Client: The most distinctive residue of this site is the target's only histidine, in a helix beside lysines, alanines and leucines. The target is a SHOCT domain-containing protein from Acidimicrobiales, perhaps just one domain of it. Its sequence is: MSQASFQKRMREKKRQEKKEAKRERKEERAAEAEAAAAEPDEPVAPQDEVLAQLAALHKRFDDEQIDFDEFEERKQELMAKLAV
The binder is a 63-residue minibinder, which starts as: PSEEEMLDELIDTLIPAYYGVLEGIEAVAGKDPEALRELRSTKRTVKTKLLAAIRDYKRVQAQ

A model of the two together, with the target as the first chain:
Amino acid sequence: MSQASFQKRMREKKRQEKKEAKRERKEERAAEAEAAAAEPDEPVAPQDEVLAQLAALHKRFDDEQIDFDEFEERKQELMAKLAV
Amino acid sequence: PSEEEMLDELIDTLIPAYYGVLEGIEAVAGKDPEALRELRSTKRTVKTKLLAAIRDYKRVQAQ
């Protein structure tokens, strides 16, 4: 098997694996959306306020006031608050 | 890099850019009305790209 033929088969395999993983996650998202709809009273923070907090978080990390682990944890929490 | 990694890097680039535009607006408010209009337009563009990147990041994480 030539090197070019092997590389082509590997690209096809990766494309098919990504396609299957995407379908599986799409089904998981549908189940998660149904569960999320069951909690309608959870407040959504105003987008401008959450974005300002993300910017302040980046500044605190750049100023070395928080370490990388705290920065990443806070970042995920803030992004989860955005209704996007 | 994966789609998730590319979007994470984009978000990490857009957040400081958004903050920098906010600081620029504060610095020119009441001094340079043409610069203020340009920065407000840039703020809107960066905000739109940042929100879209976060939306796409969440969708990829859920996939």
């Amino acid at each position: 098997m030539s090197q070019a033929s092997f590389q082509k088969r590997m690209r096809e395999k990766k494309r098919q694996e990504k396609k299957e993983a995407k379908r599986e996650r799409k089904e998981e998202r549908a189940a998660e959306a149904e569960a999320a709809a069951a909690e309608p009273d959870e407040p959504v923070a105003p987008q401008d306020e959450v974005l300002a907090q993300l910017a302040a978080l980046h500044k605190r990390f750049d100023d070395e006031q928080i370490d990388f682990d705290e920065f990443e944890e806070r970042k995920q929490e803030l992004m989860a608050k955005l209704a996007v | 890099p994966s789609e998730e990694e590319m979007l994470d890097e984009l978000i990490d680039t857009l957040i400081p850019a958004y903050y920098g535009v906010l600081e620029g607006i504060e610095a020119v408010a009441g001094k340079d009305p043409e610069a203020l209009r340009e920065l407000r337009s840039t703020k809107r563009t960066v905000k739109t790209k940042l929100l879209a990147a976060i939306r796409d990041y969440k969708r990829v994480q859920a996939q």
What faces that histidine?

Consultant: It is H58, and the binder's I15 and P16, both in helix 1, pack against it. Nearby, the binder's D8 and D12 pair with the target's K75. Helix 2 covers the target's C-terminal end, where K58 hydrogen-bonds to the backbone of M79 and L82. All of this, structures and outcomes alike, is computed by a prediction model; no binding has been measured.

Client: Take I15→M/L51→V/K58→Q first, one change in helix 1 and two in helix 2.

Consultant: This mutant is predicted to bind worse, so the working design stays as it is. M15 keeps L54 and H58 and adds A55, but V51 only grazes Q47 and L51, losing L82 and V84. Q58 keeps its bond to the backbone of M79 but loses the one to L82. Valine's smaller side chain may leave the C-terminal end less covered, though the three changes can't be separated.

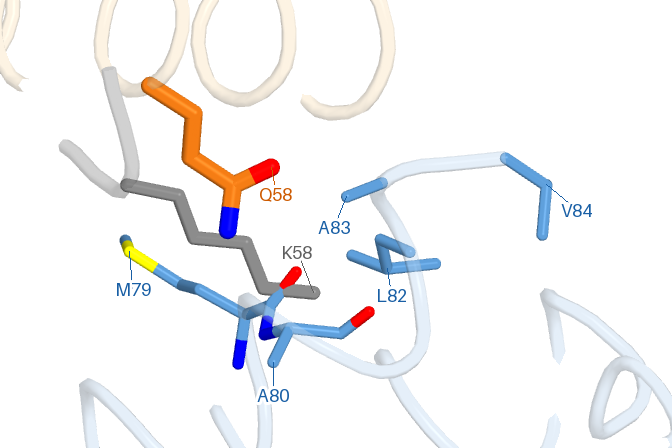
K58→Q near the target's M79, A80, L82, A83 and V84, with the old side chain gray, the new one orange and target residues blue. Dashes in these pictures mark polar contacts in a single prediction; the text follows the consensus of the predictions, so the two can differ.

Client: Next is P16→A/S41→A/T45→R, the first in helix 1 and the others in helix 2.

Consultant: The modelled interface improves greatly, and this mutant becomes the working design. Yet A16 merely brushes H58, where P16 packed on it, and positions 41 and 45 have no steady target contact before or after. Elsewhere, the binder's D8 gains a salt bridge with the target's K8, and E9 gains one with R9. Proline fits poorly inside a helix, so removing it may help helix 1 settle, but no mutant isolates that change.

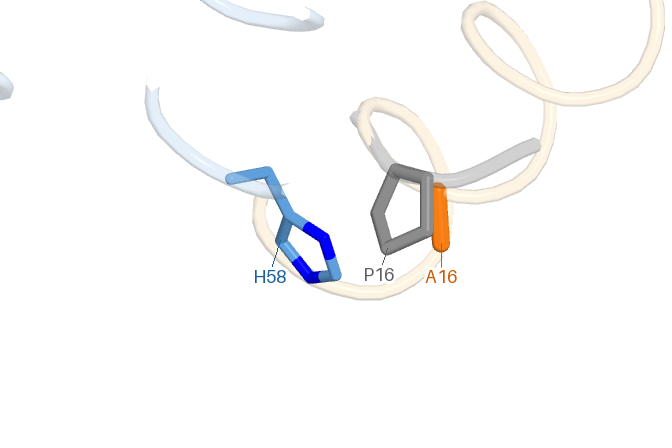
P16→A beside the target's H58, with the old binder laid onto the new pose.

Client: Now D12→L/I15→W in helix 1, with I54→Y in helix 2.

Consultant: It is computed to be strongly unfavorable, and is not kept. W15 adds L51 and A55 to its contacts, and Y54 reaches L51 and L54 while losing V84. But L12 only grazes H58, where D12 had paired with the target's K8 and K75. The likely cost is charge: leucine cannot pair with lysines. The salt bridges from D8 to K8 and E9 to R9 vanish too.

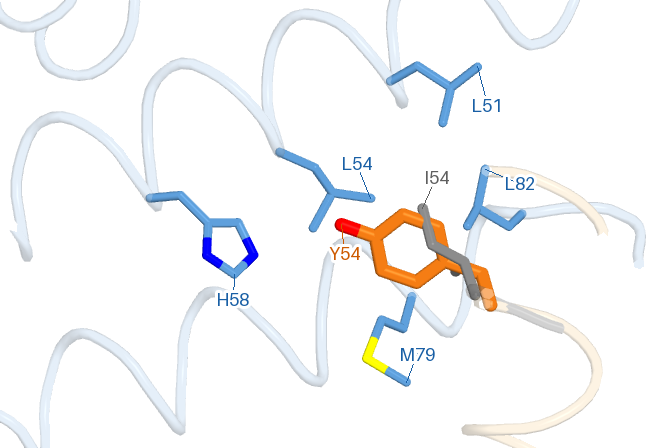
I54→Y with the target's L51, L54, H58, M79 and L82, the old binder laid onto the new pose.

Client: What about Y18→K in helix 1 with K58→P in helix 2?

Consultant: Predicted to be highly deleterious; the working design is unchanged. Y18 had packed on L51, and K58 had bonded to the backbone of M79 and L82 while packing on V84. The model finds no placement of this mutant it can trust, so there are no new contacts to compare. Proline may disturb helix 2, and it lacks lysine's hydrogen-bonding side chain, but Y18→K could be equally to blame.

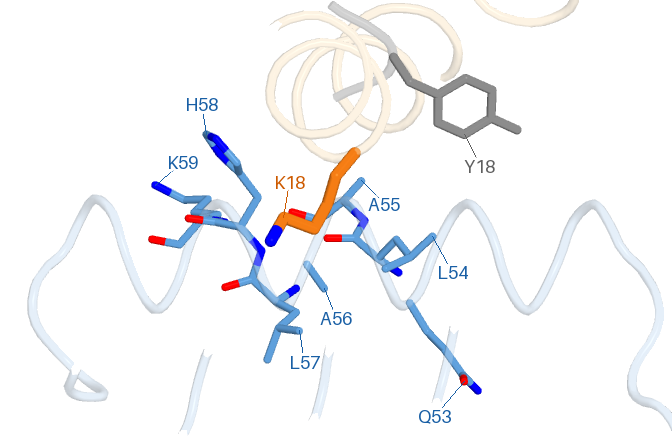
Y18→K laid onto the earlier design's pose, with the target's Q53, L54, A55, A56, L57, H58 and K59.

Client: And I15→S/L22→I in helix 1 with L51→E in helix 2?

Consultant: The modelled interface deteriorates, so this one is dropped. S15 holds H58 but lets go of L54, I22 touches A52 only lightly, and E51 keeps L51 and V84 but loses Q47 and L82. Y18 and Y19 pick up A55 and A56, while the D8–K8 and E9–R9 salt bridges go. Polar serine and charged glutamate probably suit this nonpolar surface poorly.

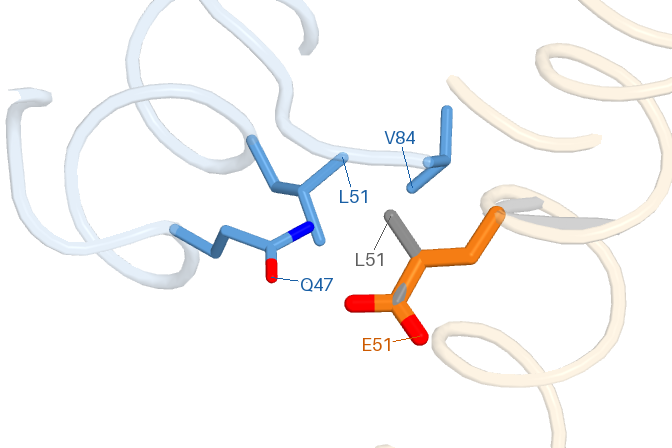
L51→E near the target's Q47, L51 and V84, with the old binder laid onto the new pose.

Client: Try A16→N/Y19→Q in helix 1 and R55→V in helix 2.

Consultant: This is predicted to bind much worse, and the working design stands. The contacts hardly say why: Q19 still packs on A55 and K59, V55 still packs on V84, and N16 grazes D62 as well as H58. The one listed loss is I11's packing on M79. Glutamine lacks tyrosine's aromatic ring, which may matter, but that is a guess.

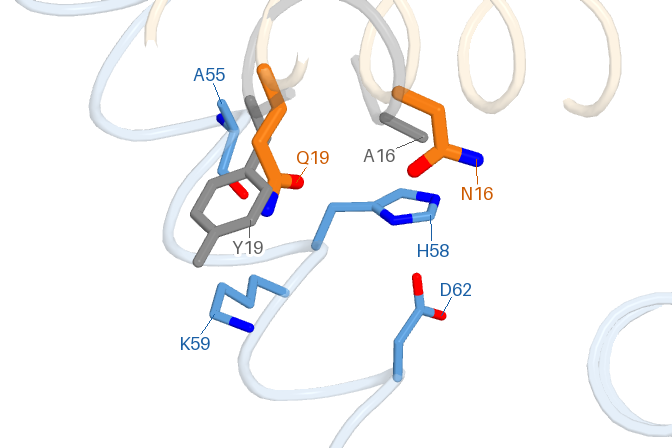
Y19→Q and A16→N with the target's A55, H58, K59 and D62.

Client: Then D12→Y/Y18→M, both in helix 1, plus Y57→A in helix 2.

Consultant: Computed to be very unfavorable, and not carried forward. D12 had paired with the target's K8 and K75, Y18 had packed on L51, and Y57 had hydrogen-bonded to Q76 and packed on M79. Again the model settles on no reliable placement, so the individual effects stay hidden. Losing D12's negative charge opposite two lysines is one plausible contributor.

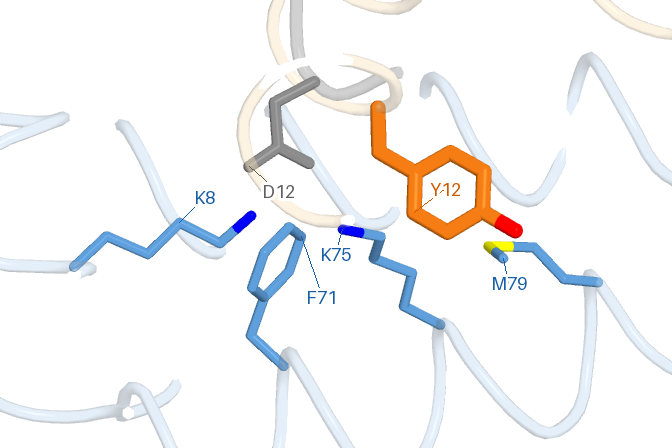
D12→Y laid onto the earlier design's pose, near the target's K8, F71, K75 and M79.

Client: How does E9→H in helix 1 do alongside K58→M/Q61→H in helix 2?

Consultant: The modelled interface deteriorates sharply, and the working design remains. H9 loses the salt bridge with R9, while H61 grazes Q76 just as Q61 did. M58 packs on M79, A80 and A83 but gives up both backbone hydrogen bonds and V84. Greasy contact probably doesn't replace those bonds. D12 gains a hydrogen bond to H58, while D8 loses the target's K8.

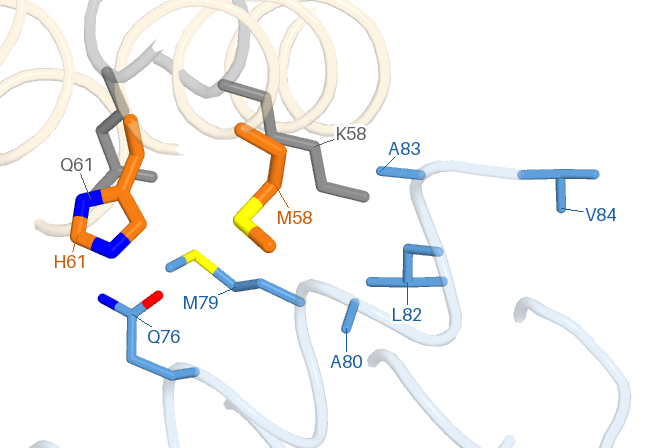
K58→M and Q61→H around the target's Q76, M79, A80, L82, A83 and V84.

Client: Next, D8→E in helix 1 with L50→W/K58→N in helix 2.

Consultant: It is predicted to be severely deleterious and is set aside. D8 had bridged the target's K8 and K75, L50 had packed on L51, and K58 had held the backbone of M79 and L82. No dependable placement emerges, so the contacts cannot assign blame. Glutamate keeps the negative charge, so charge loss at position 8 is not the explanation; asparagine's shorter, uncharged side chain may be part of it.

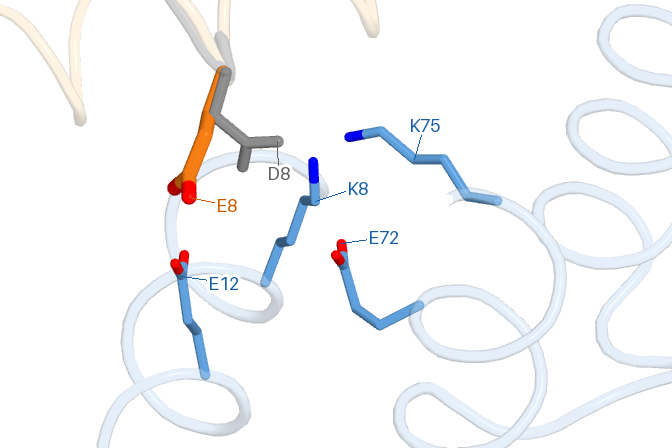
D8→E laid onto the earlier design's pose, with the target's K8, E12, E72 and K75.

Client: Consider I11→N/Y19→E, both in helix 1.

Consultant: Much worse binding is predicted, so neither change is kept. N11 only skims M79, where I11 had packed, and E19 keeps A55 but loses K59, despite its opposite charge. The binder shifts, and the D8–K8 and E9–R9 salt bridges disappear. A polar asparagine is probably a poor partner for M79.

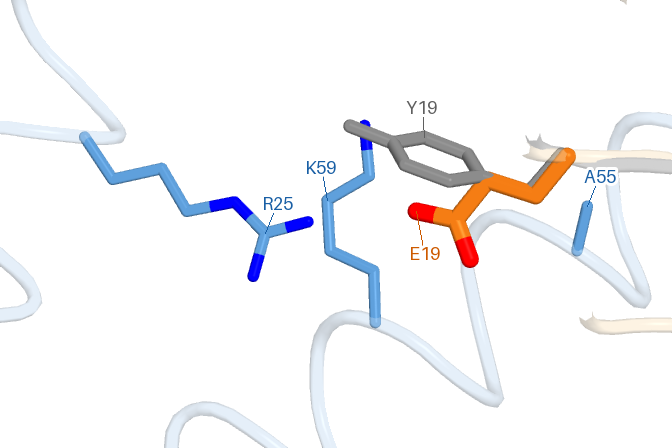
Y19→E with the target's R25, A55 and K59, the old binder laid onto the new pose.

Client: Now I54→L/K58→F, both in helix 2.

Consultant: The pair is computed to be highly unfavorable; the working design holds. L54 keeps M79 and L82 but loses V84. F58 packs on M79 and A83, without K58's backbone hydrogen bonds or its contact with V84. As phenylalanine's side chain cannot form such bonds, that loss is a likely factor. D8 also loses its bridge to the target's K8.

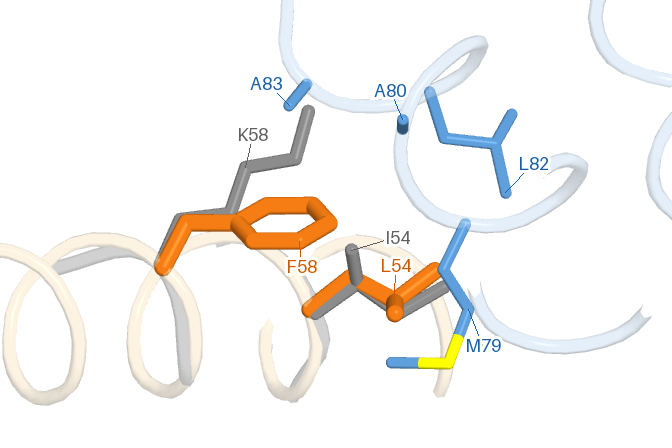
K58→F and I54→L near the target's M79, A80, L82 and A83, with the old binder laid onto the new pose.

Client: And I15→Y/A16→Q in helix 1 with Y57→S in helix 2?

Consultant: Predicted to be neutral, so it does not replace the working design. Y15 keeps L54 and H58 and adds A55, while Q16 trades its light touch on H58 for one on D62. S57 loses both Q76 and M79. Y18 gains A52 and A55, and Y19 gains A56, which may offset the losses, including D8's bridge to the target's K8.

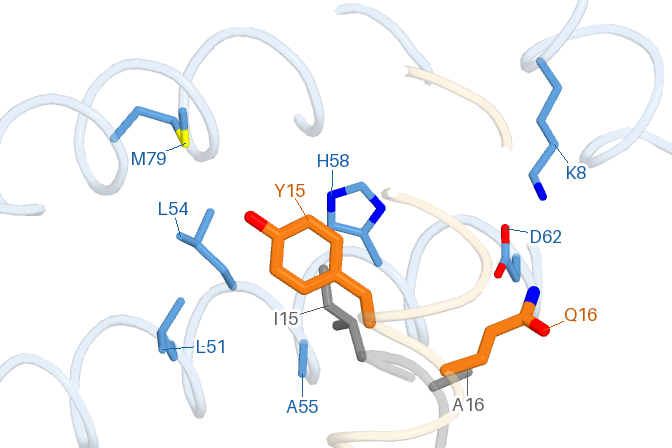
I15→Y and A16→Q among the target's K8, L51, L54, A55, H58, D62 and M79.

Client: What of P1→W in the leading loop and E9→A in helix 1?

Consultant: Essentially no change is predicted, and the working design is retained. P1 had only brushed R9, and W1 makes no steady contact. A9 gives up the salt bridge with R9, and D8 loses the target's K8. These links to the target's early helix therefore look dispensable, at least in this combination.

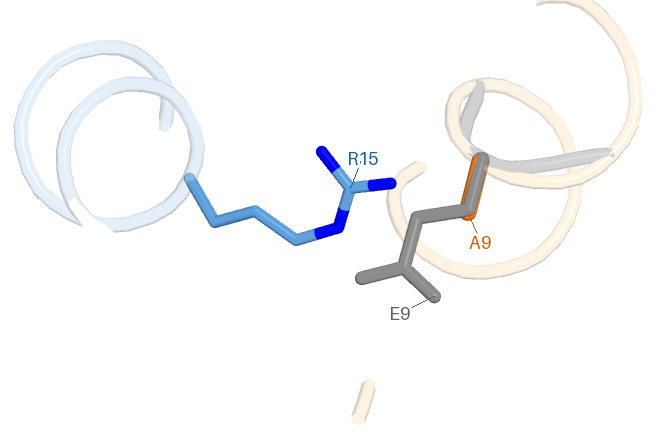
E9→A with the target's R15, the old binder laid onto the new pose.

Client: Then I11→A/I15→F/Y19→L, all in helix 1.

Consultant: This mutant is predicted to be deleterious, and is left behind. F15 adds L51 and A55 to I15's contacts, and K43 gains a salt bridge with D48. Against that, A11 no longer reaches M79, and L19 keeps K59 but loses A55. Alanine's small size probably leaves a gap at M79, though the changes at 15 and 19 may contribute.

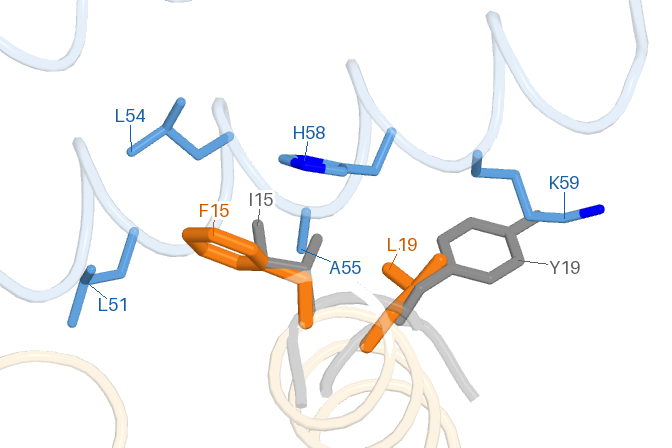
I15→F and Y19→L beside the target's L51, L54, A55, H58 and K59.

Client: Try D8→K/D12→P, again in helix 1.

Consultant: Worse binding is predicted, and the working design keeps both aspartates. The binder's new lysine has no steady contact, and P12 only grazes H58, so the pairings with the target's K8 and K75 are gone. Like charges repel, which probably makes lysine unwelcome here. I11 also loses M79, and Y57 loses Q76.

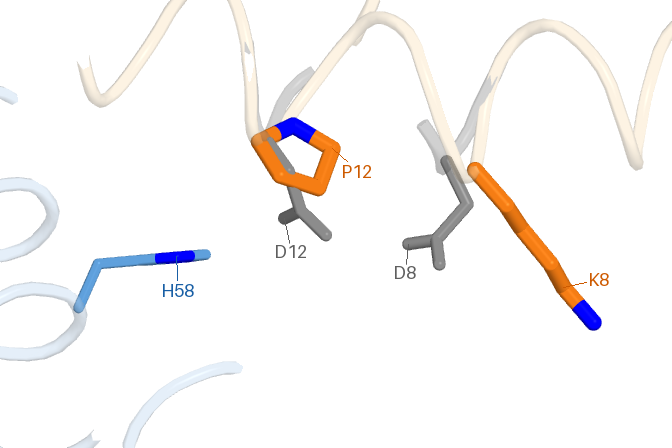
D12→P and D8→K near the target's H58, with the old binder laid onto the new pose.

Client: And I15→L/G20→T in helix 1?

Consultant: The modelled interface improves, and this mutant becomes the working design. L15 keeps L54 and H58 and adds A55; position 20 has no steady target contact before or after. Y18 now also packs on A55, and Y19 on A56. Leucine stays nonpolar while covering slightly more surface, a plausible benefit, but G20→T isn't tested apart from it.

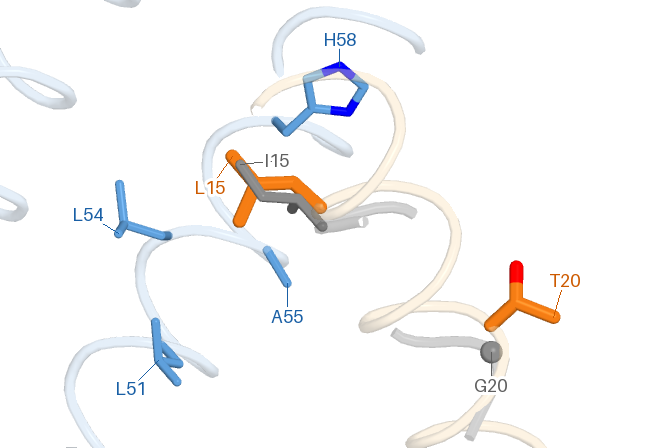
I15→L and G20→T with the target's L51, L54, A55 and H58.

Client: So where does the design end up?

Consultant: That last mutant is the overall best, predicted to bind far better than the start, with a confidently modelled interface. Its sequence is: PSEEEMLDELIDTLLAAYYTVLEGIEAVAGKDPEALRELRATKRRVKTKLLAAIRDYKRVQAQ

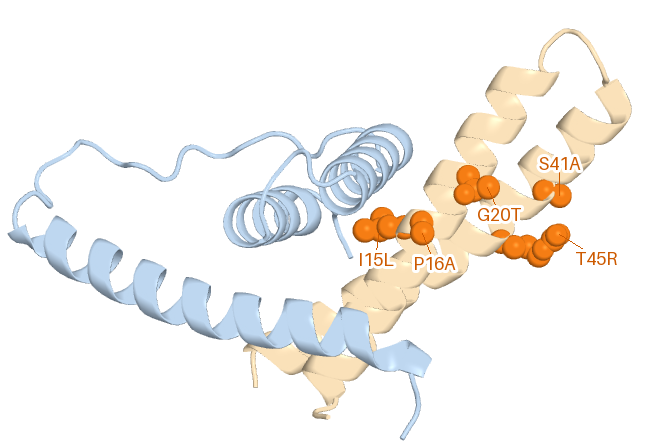
The whole complex, target pale blue and binder pale orange, with side chains that differ from the start as orange spheres.

Client: What does this target want from a binder?

Consultant: The predictions favor acids at 8 and 12, facing the target's K8 and K75; lysine at 8, and leucine, tyrosine or proline at 12, all appear in losing mutants. Next to L54, A55 and H58, position 15 favors a nonpolar side chain, with leucine in the best design. Larger aromatics gain contacts there without a predicted gain in binding.

Keep I11 for M79, and Y18 and Y19 for L51, the alanines and K59. At the C-terminal end, L51 and I54 cover L82 and V84, and K58 holds the backbone of M79 and L82. Every replacement tried at these positions sits in a losing mutant, always with other changes, so the individual costs remain uncertain. Y57 looks more negotiable, since serine there is part of a neutral mutant.

Avoid proline within the helices, polar or charged side chains against the nonpolar patch, and trading K58's hydrogen bonds for greasy contact. More contact alone is no guarantee of better predicted binding.